The target is a winged helix-turn-helix domain-containing protein from Acidiplasma.

Target sequence: MALIKSKEGKKIFIIREMLEAIKLSDGMNITKIIYKCNLNYQYAIKLLEDLAGRGVIQLIDYKGGIKYKITATGIKYLNDLKSI

Starting nanobody, numbered sequentially like the target: QVQLVESGGGLVQAGGSLRLSCAVSGRTYIPFAMGWFRQAPGKEREFVAGIRILSRKTYVADSAKGRFTISRDNAKNSVYLQMDSLKPEDTALYYCAAAQYLPGGGFYSPEAYDYWGQGTQVTVSS

Modelled complex:
């Protein structure tokens, strides 16, 4: 089993796993994302902010917190990541 | 249905301070970014300050740098513009704006923002 050695390859793998988890749960809060993807908070926020700005995910006000939900554009993007 | 309501404008002497507030209501979505723009008579609407909601990273126009500070209150879901050392040239109608998405370079452009308030007048007398 080969390890991903490049910084871009590691980032792409993390983003794919993050989006897959969000998709399977039909949205997810930051605490669950960090736990499932084994991320630190600041790095997770940086990735989520970039994805939100690009329209891959959207932020939903849910019970006083933020729920991160994948968009239709995001599903297409996730499928493209899986074909690499 | 998203509504942005500005408050805190008024008349102030040069060198004085004002704090503008922008309340967001009637929404399911949390915007990616929020900003303050201003428009003086006969001029185009110009960027003053902006904030990315998740990271709280802020941007301030060169004309306001060091004098104006944008911030967000998570508990009240409000965005503030603290304006210090006010000058007569700061006189304008100040608008709050929100963006769902903000692709690169759009932060400073009014066209990138999806929702706008009605504005609050700031008048700085000499």
């Amino acid at each position: 089993m080969a390890l991903i050695k490049s910084k871009e390859g590691k980032k792409i793998f993390i983003i794919r796993e993050m989006l897959e988890a969000i998709k399977l749960s039909d949205g997810m809060n930051i605490t669950k994302i960090i736990y499932k993807c084994n991320l630190n908070y600041q790095y997770a926020i940086k990735l989520l902010e970039d994805l939100a700005g690009r329209g891959v995910i959207q932020l939903i006000d849910y019970k006083g917190g933020i729920k991160y939900k994948i968009t239709a554009t995001g599903i297409k993007y996730l499928n493209d990541l899986k074909s690499i | 249905q998203v509504q942005l309501v500005e408050s805190g404008g008024g008349l102030v002497q040069a060198g004085g301070s004002l704090r503008l507030s922008c309340a967001v209501s009637g929404r399911t979505y949390i915007p990616f970014a929020m900003g303050w723009f201003r428009q003086a008579p006969g001029k185009e609407r110009e960027f003053v300050a902006g904030i990315r909601i998740l990271s709280r990273k802020t941007y301030v126009a060169d004309s306001a740098k060091g004098r104006f500070t944008i911030s967000r209150d998570n508990a009240k879901n409000s965005v503030y513009l603290q304006m210090d050392s006010l000058k007569p040239e700061d006189t304008a109608l100040y608008y709050c704006a929100a963006a769902q998405y903000l692709p690169g370079g759009g932060f400073y452009s009014p066209e990138a923002y999806d929702y706008w308030g009605q504005g609050t007048q700031v008048t700085v007398s000499s």

All structures and binding outcomes here come from computational prediction, not from measurement.

The first candidate swaps S to Q at position 55, in the binder's CDR2, and the result is a large predicted loss. S55 hydrogen-bonds to E49 on a target helix through both backbone and side chain, whereas the variant cannot be placed reliably on the target. Glutamine may be too long to preserve that close arrangement. The starting design remains the parent sequence.

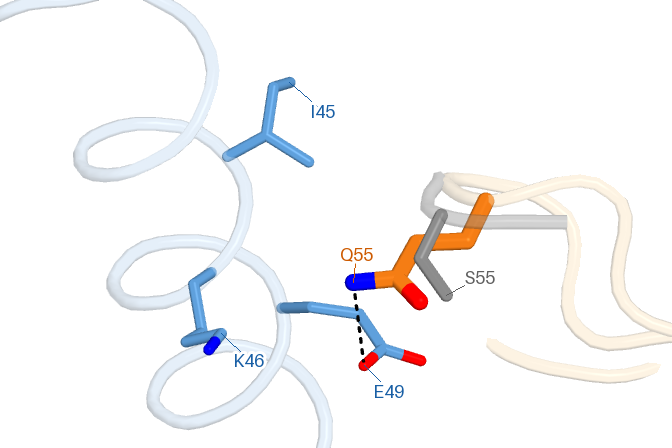
S to Q at position 55 near target I45, K46 and E49, with the old side chain gray, the new one orange and target residues blue. In every panel, a dashed line is a polar contact in that particular model; the text follows the consensus of the predictions, so the two can differ.

Swapping L to P at position 102, in CDR3, brings a large predicted loss. The backbone of L102 hydrogen-bonds to that of target G53, and with proline no dependable binding arrangement emerges. Proline lacks an amide hydrogen and restricts the backbone, either of which could disrupt this bond. Leucine stays.

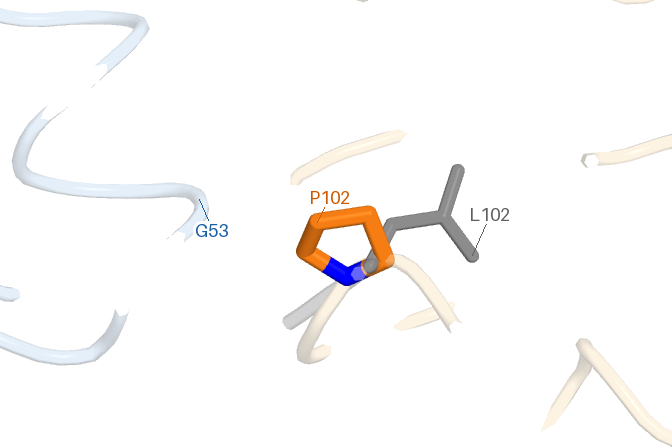
L to P at position 102, beside target G53.

Two swaps together, Y to I at position 29 in CDR1 and Y to R at position 101 in CDR3, yield a predicted gain. Y29 lies against Q58 and I60 on a target strand, while isoleucine only grazes Q58, L59 and I60. At binder position 101, contact moves from target G55 to G53. These contacts do not explain the gain, and neither swap can be credited alone. Both enter the parent sequence.

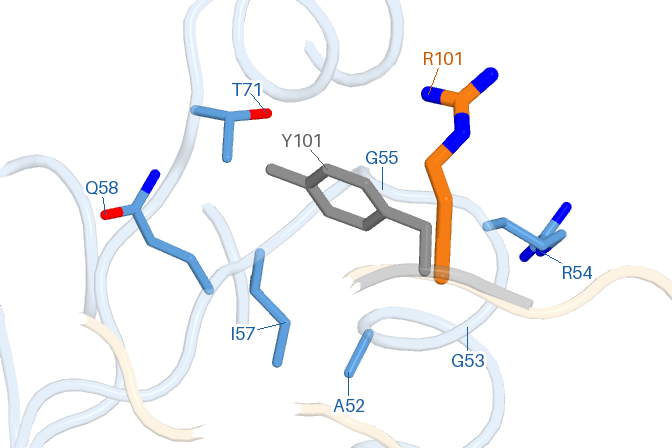
Y to R at position 101, with target A52, G53, R54, G55, I57, Q58 and T71.

With F to Y at position 32, in CDR1, predicted binding is essentially unchanged. Either ring rests on target E49, A52 and G53, so the added hydroxyl seems to offer little. Binder R101 also picks up contact with target G55. The parent sequence keeps phenylalanine.

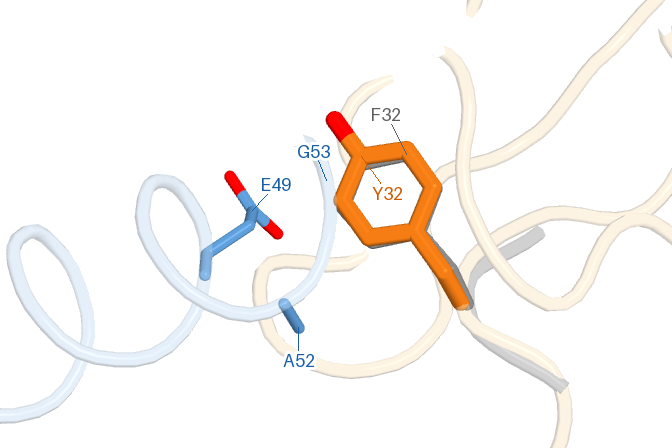
F to Y at position 32, with target E49, A52 and G53.

The next candidate, I to L at position 29, shows no predicted gain or loss. Leucine settles against target Q58 and I60, which isoleucine only brushes, and binder R101 again reaches target G55. Fuller contact with this part of the strand apparently adds little, and the swap is dropped.

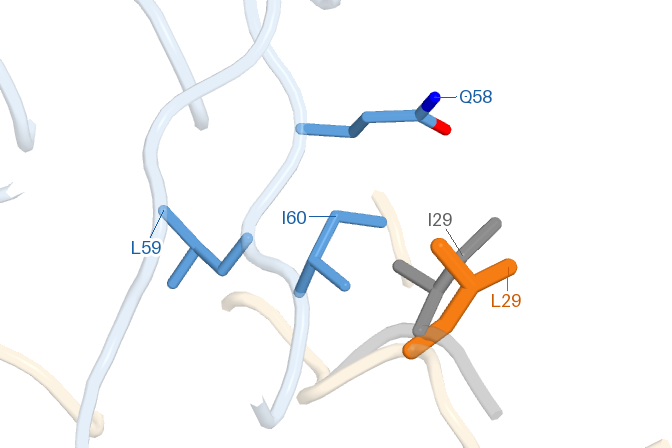
I to L at position 29, with target Q58, L59 and I60.

Pairing I to F at position 29 with Q to Y at position 100, in CDR3, leaves the prediction level. F29 leans on target Q58 and I60, much as the original tyrosine does, and binder R101 meets target G55. Y100, like the glutamine it replaces, makes only marginal contact with target A52, so its ring finds little to cover. Neither swap is kept.

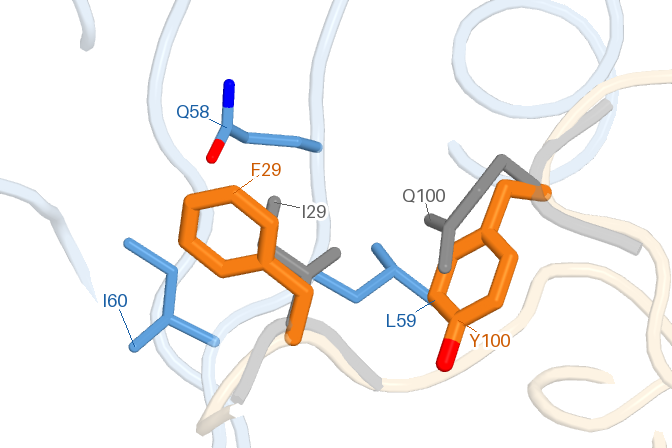
The candidate with I to F at position 29 and Q to Y at position 100, showing target Q58, L59 and I60.

L to K at position 102 produces a predicted gain. Lysine retains the backbone hydrogen bond to target G53 and also nestles against that residue. Glycine has no side chain, so a close approach is possible, and the snugger fit may be what helps. No salt bridge appears that would point to the new charge. K102 joins the parent sequence.

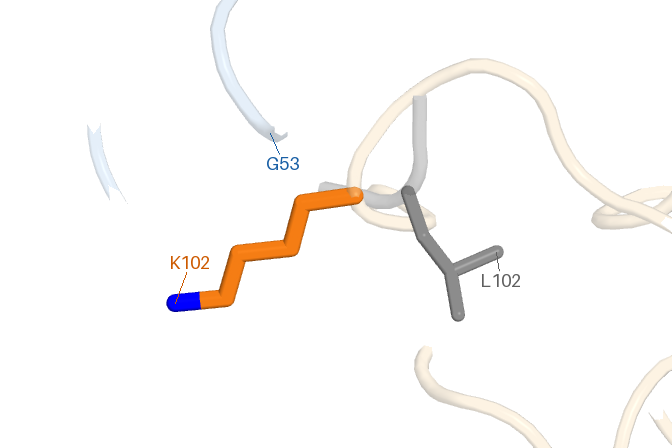
L to K at position 102, beside target G53.

Swapping I to S at position 29 makes no real difference to predicted binding. The slight contact with target L59 and I60 persists, and that with Q58 disappears. That a small polar residue does as well as a hydrophobic one suggests this side chain carries little of the interface. Isoleucine stays.

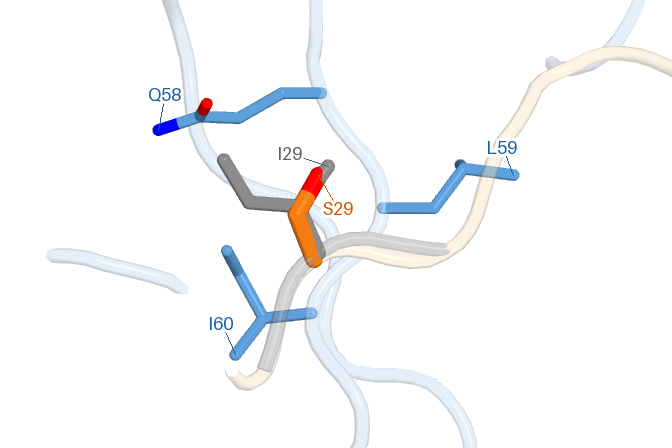
I to S at position 29, with target Q58, L59 and I60.

For T to N at position 28, in CDR1, the predicted outcome is neutral. Both residues form a backbone hydrogen bond with the backbone of target D61, and asparagine adds some contact with the same residue. The main chain probably does the useful work here. The parent sequence keeps T28.

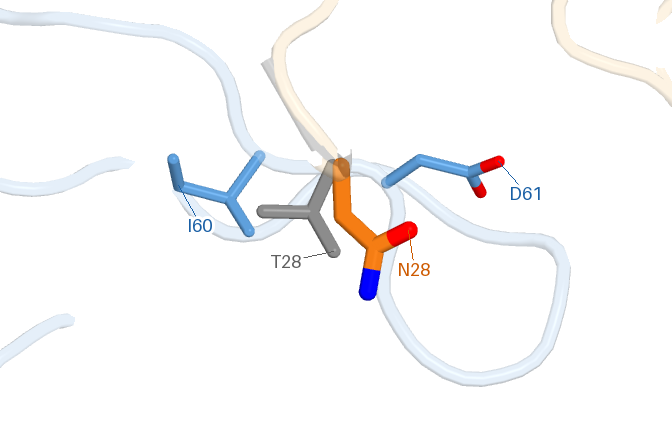
T to N at position 28, with target I60 and D61.

A predicted gain follows the swap of L to I at position 54, in CDR2. Leucine sits in a mostly hydrophobic patch between the target's helix and strands, touching L48, E49, L59 and Y68. Isoleucine keeps all of these and reaches target I45, while the neighboring binder I53 comes to rest on target L59. The two side chains are the same size, so branching nearer the backbone probably suits the patch's shape better. I54 is carried forward.

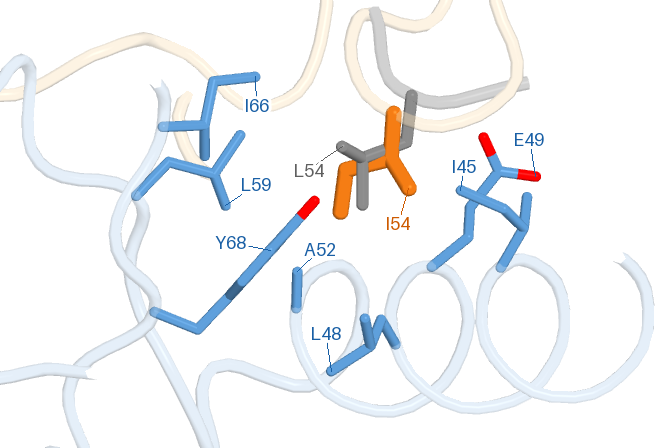
L to I at position 54, with target I45, L48, E49, A52, L59, I66 and Y68.

Combining I to V at position 29 with I to K at position 54 causes a large predicted loss. The complex is too uncertain for any new contacts to be read. The swaps are not separated, but lysine is the likelier cause: position 29 tolerates varied side chains, whereas K54 would bring a charge in among target I45, L48, L59 and Y68. Both are discarded.

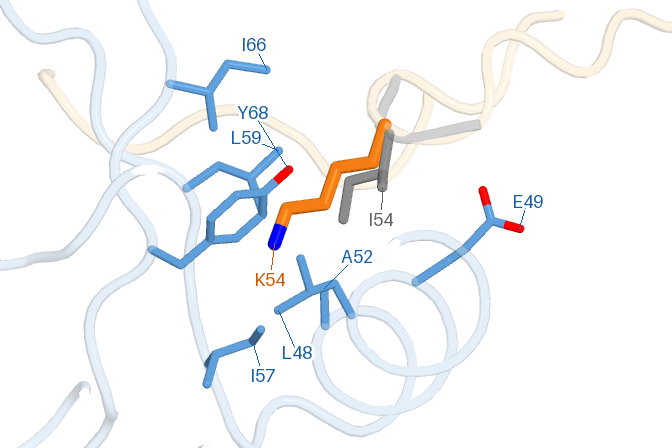
I to K at position 54, laid onto the parent sequence's pose, with target L48, E49, A52, I57, L59, I66 and Y68.

F to Y at position 32, now on the parent sequence containing I54 and K102, again has no appreciable predicted effect. Both rings cover target E49, A52 and G53, and the hydroxyl makes no new hydrogen bond. F32 remains.

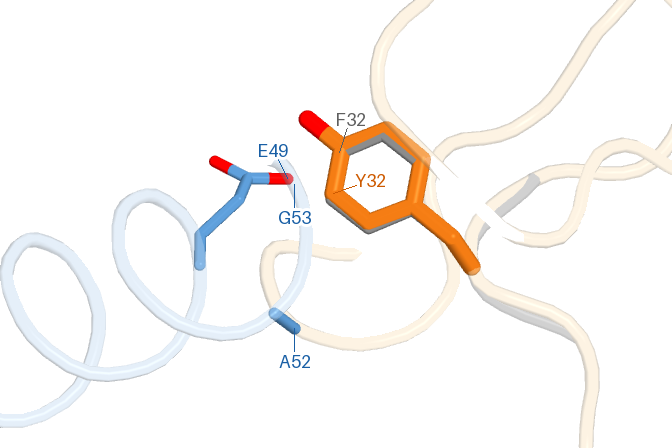
F to Y at position 32 in the updated parent sequence, with target E49, A52 and G53.

A candidate with I to Y at position 29 and I to H at position 30, both in CDR1, comes out even in the prediction. Y29 restores the firmer contact with target Q58 and I60. H30 preserves isoleucine's backbone hydrogen bond to target L59 and its contacts with L59, D61 and I66, but trades contact with I60 for a hydrogen bond to D61. In the binder's framework, N74 now meets target I66 and A75 forms a backbone hydrogen bond with target G64. The extra contacts bring no net benefit, and neither swap is adopted.

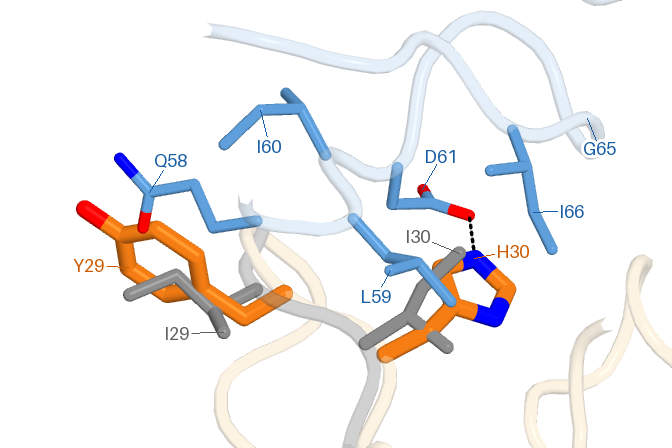
I to H at position 30 and I to Y at position 29, with target Q58, L59, I60, D61, G65 and I66.

On its own, I to F at position 29 gives neither a predicted gain nor a loss. The ring merely skims target L59, where isoleucine lightly touches Q58, L59 and I60. This again fits a peripheral position, and I29 stays.

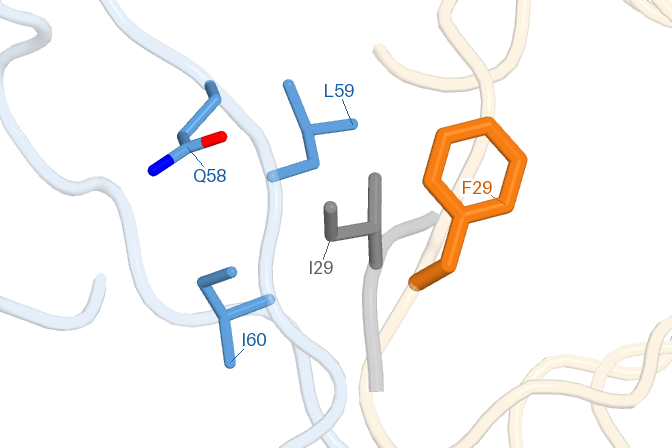
I to F at position 29, with target Q58, L59 and I60.

Two CDR2 swaps, R to A at position 52 and I to F at position 54, lead to a large predicted loss. R52 lies against target E49 and forms a salt bridge with it, while alanine has no lasting contact. F54 touches the same target residues as isoleucine, but binder I30 loses target I66, binder F32 loses target E49, and binder I53 loses target L59. This candidate alone cannot apportion the damage, and the parent sequence stands.

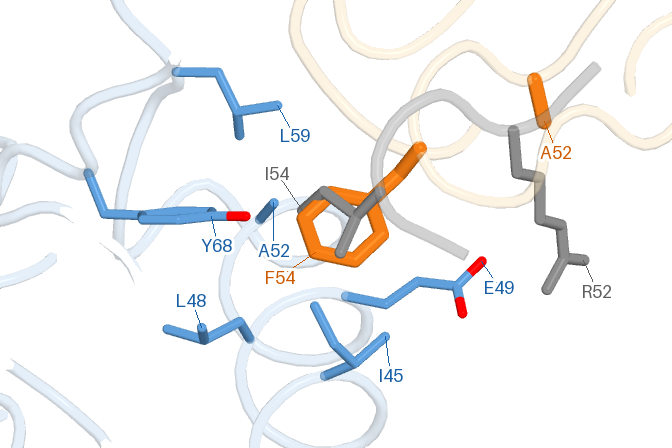
I to F at position 54 and R to A at position 52, with target I45, L48, E49, A52, L59 and Y68.

I to F at position 54 by itself also gives a large predicted loss, so the previous result needs no contribution from A52 in the binder. The ring still meets target I45, L48, E49, L59 and Y68. However, binder I30 and I53 lose contact with target I66 and L59 respectively, and binder R52 no longer lies against target E49. Phenylalanine is probably too bulky for the patch and pushes its neighbors away. Isoleucine is retained.

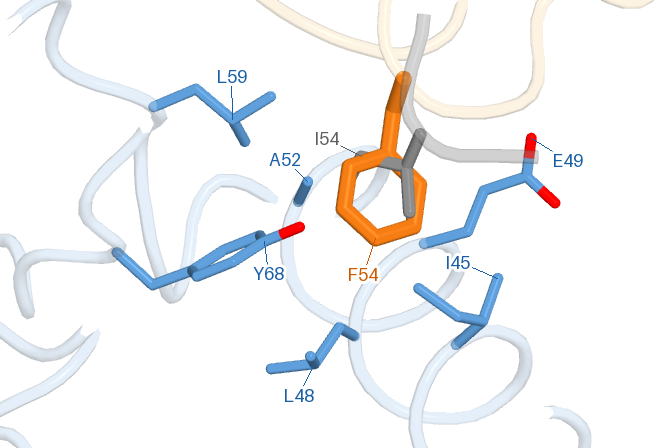
I to F at position 54 alone, with target I45, L48, E49, A52, L59 and Y68.

The swap of F to H at position 32 registers as a predicted loss. Histidine keeps contact with target E49 and G53 but gives up A52. Since phenylalanine and tyrosine both reach that alanine, the smaller, more polar ring likely covers this face of the helix less well. The parent sequence keeps F32.

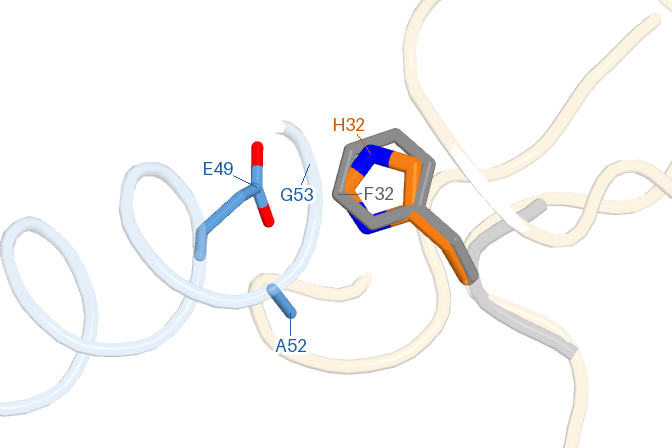
F to H at position 32, with target E49, A52 and G53.

Predicted binding holds steady when Q to R at position 100 accompanies K to A at position 102. R100, like glutamine, hardly reaches target A52. A102 maintains both the backbone hydrogen bond and the close contact with target G53. This suggests that fit near the backbone matters more than lysine's long side chain, although R100 could be compensating for the lost charge. Neither swap is carried forward.

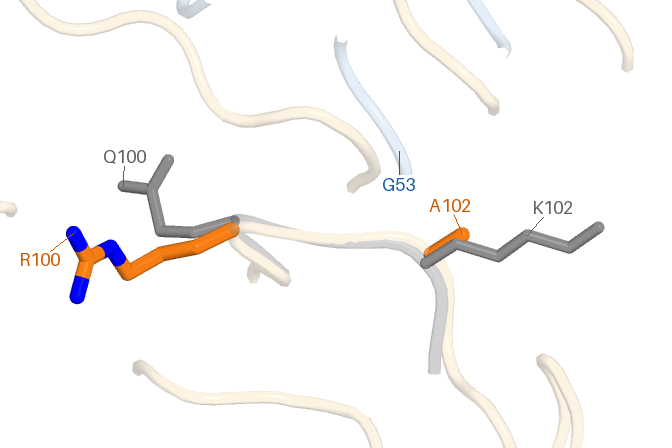
The candidate with K to A at position 102 and Q to R at position 100, showing target G53.

Swapping R to L at position 52 and R to K at position 101 leaves the prediction about where it is. L52 still rests against target E49 but cannot form the salt bridge, and K101 contacts target G55 as arginine does in the parent sequence. The salt bridge therefore looks dispensable, at least in this pairing. Both arginines stay.

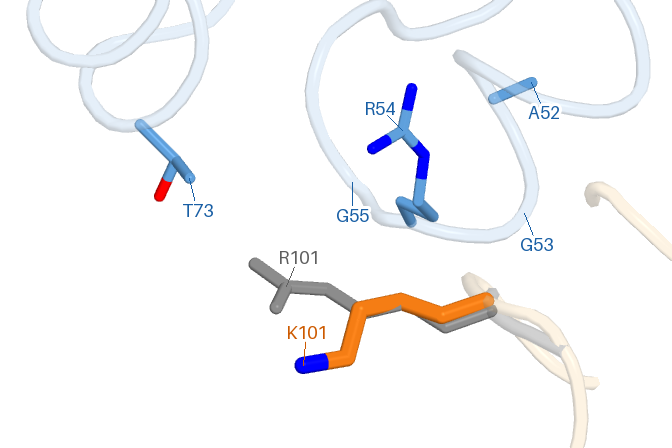
R to K at position 101, with target A52, G53, R54, G55 and T73.

The best design overall carries Y to I at position 29, L to I at position 54, Y to R at position 101 and L to K at position 102. It shows a large predicted gain over the start, and its interface is modelled with confidence.

Final sequence: QVQLVESGGGLVQAGGSLRLSCAVSGRTIIPFAMGWFRQAPGKEREFVAGIRIISRKTYVADSAKGRFTISRDNAKNSVYLQMDSLKPEDTALYYCAAAQRKPGGGFYSPEAYDYWGQGTQVTVSS

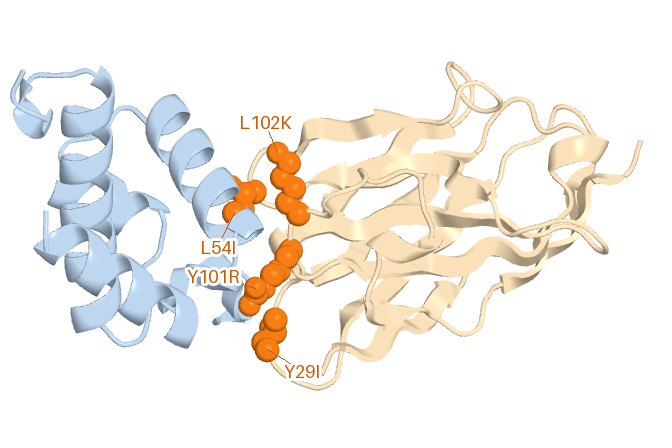
The whole final complex, with the target pale blue, the binder pale orange and the side chains that differ from the start as orange spheres.

Against this target, the predictions favor a closely fitting aliphatic side chain at binder position 54, in the patch formed by target I45, L48, E49, L59 and Y68. Isoleucine does best of those tried. Phenylalanine should be avoided, and probably lysine too. Next door, they favor serine over the longer glutamine at binder position 55, where it hydrogen-bonds to target E49. Binder position 52 also contacts E49, though apparently without needing a charge. At binder position 32, phenylalanine or tyrosine spans target E49, A52 and G53, and histidine falls short.

The predictions also favor keeping the backbone hydrogen bonds from binder positions 28, 30 and 102 to target D61, L59 and G53 respectively. Position 102 does well with a residue that sits close to G53, such as lysine or, in the one pairing tried, alanine, and it does not tolerate proline. Arginine or lysine appears acceptable at binder position 101, beside target G55. Binder positions 29 and 100 accept varied side chains, and enlarging them or adding contacts at these edges brings no predicted gain.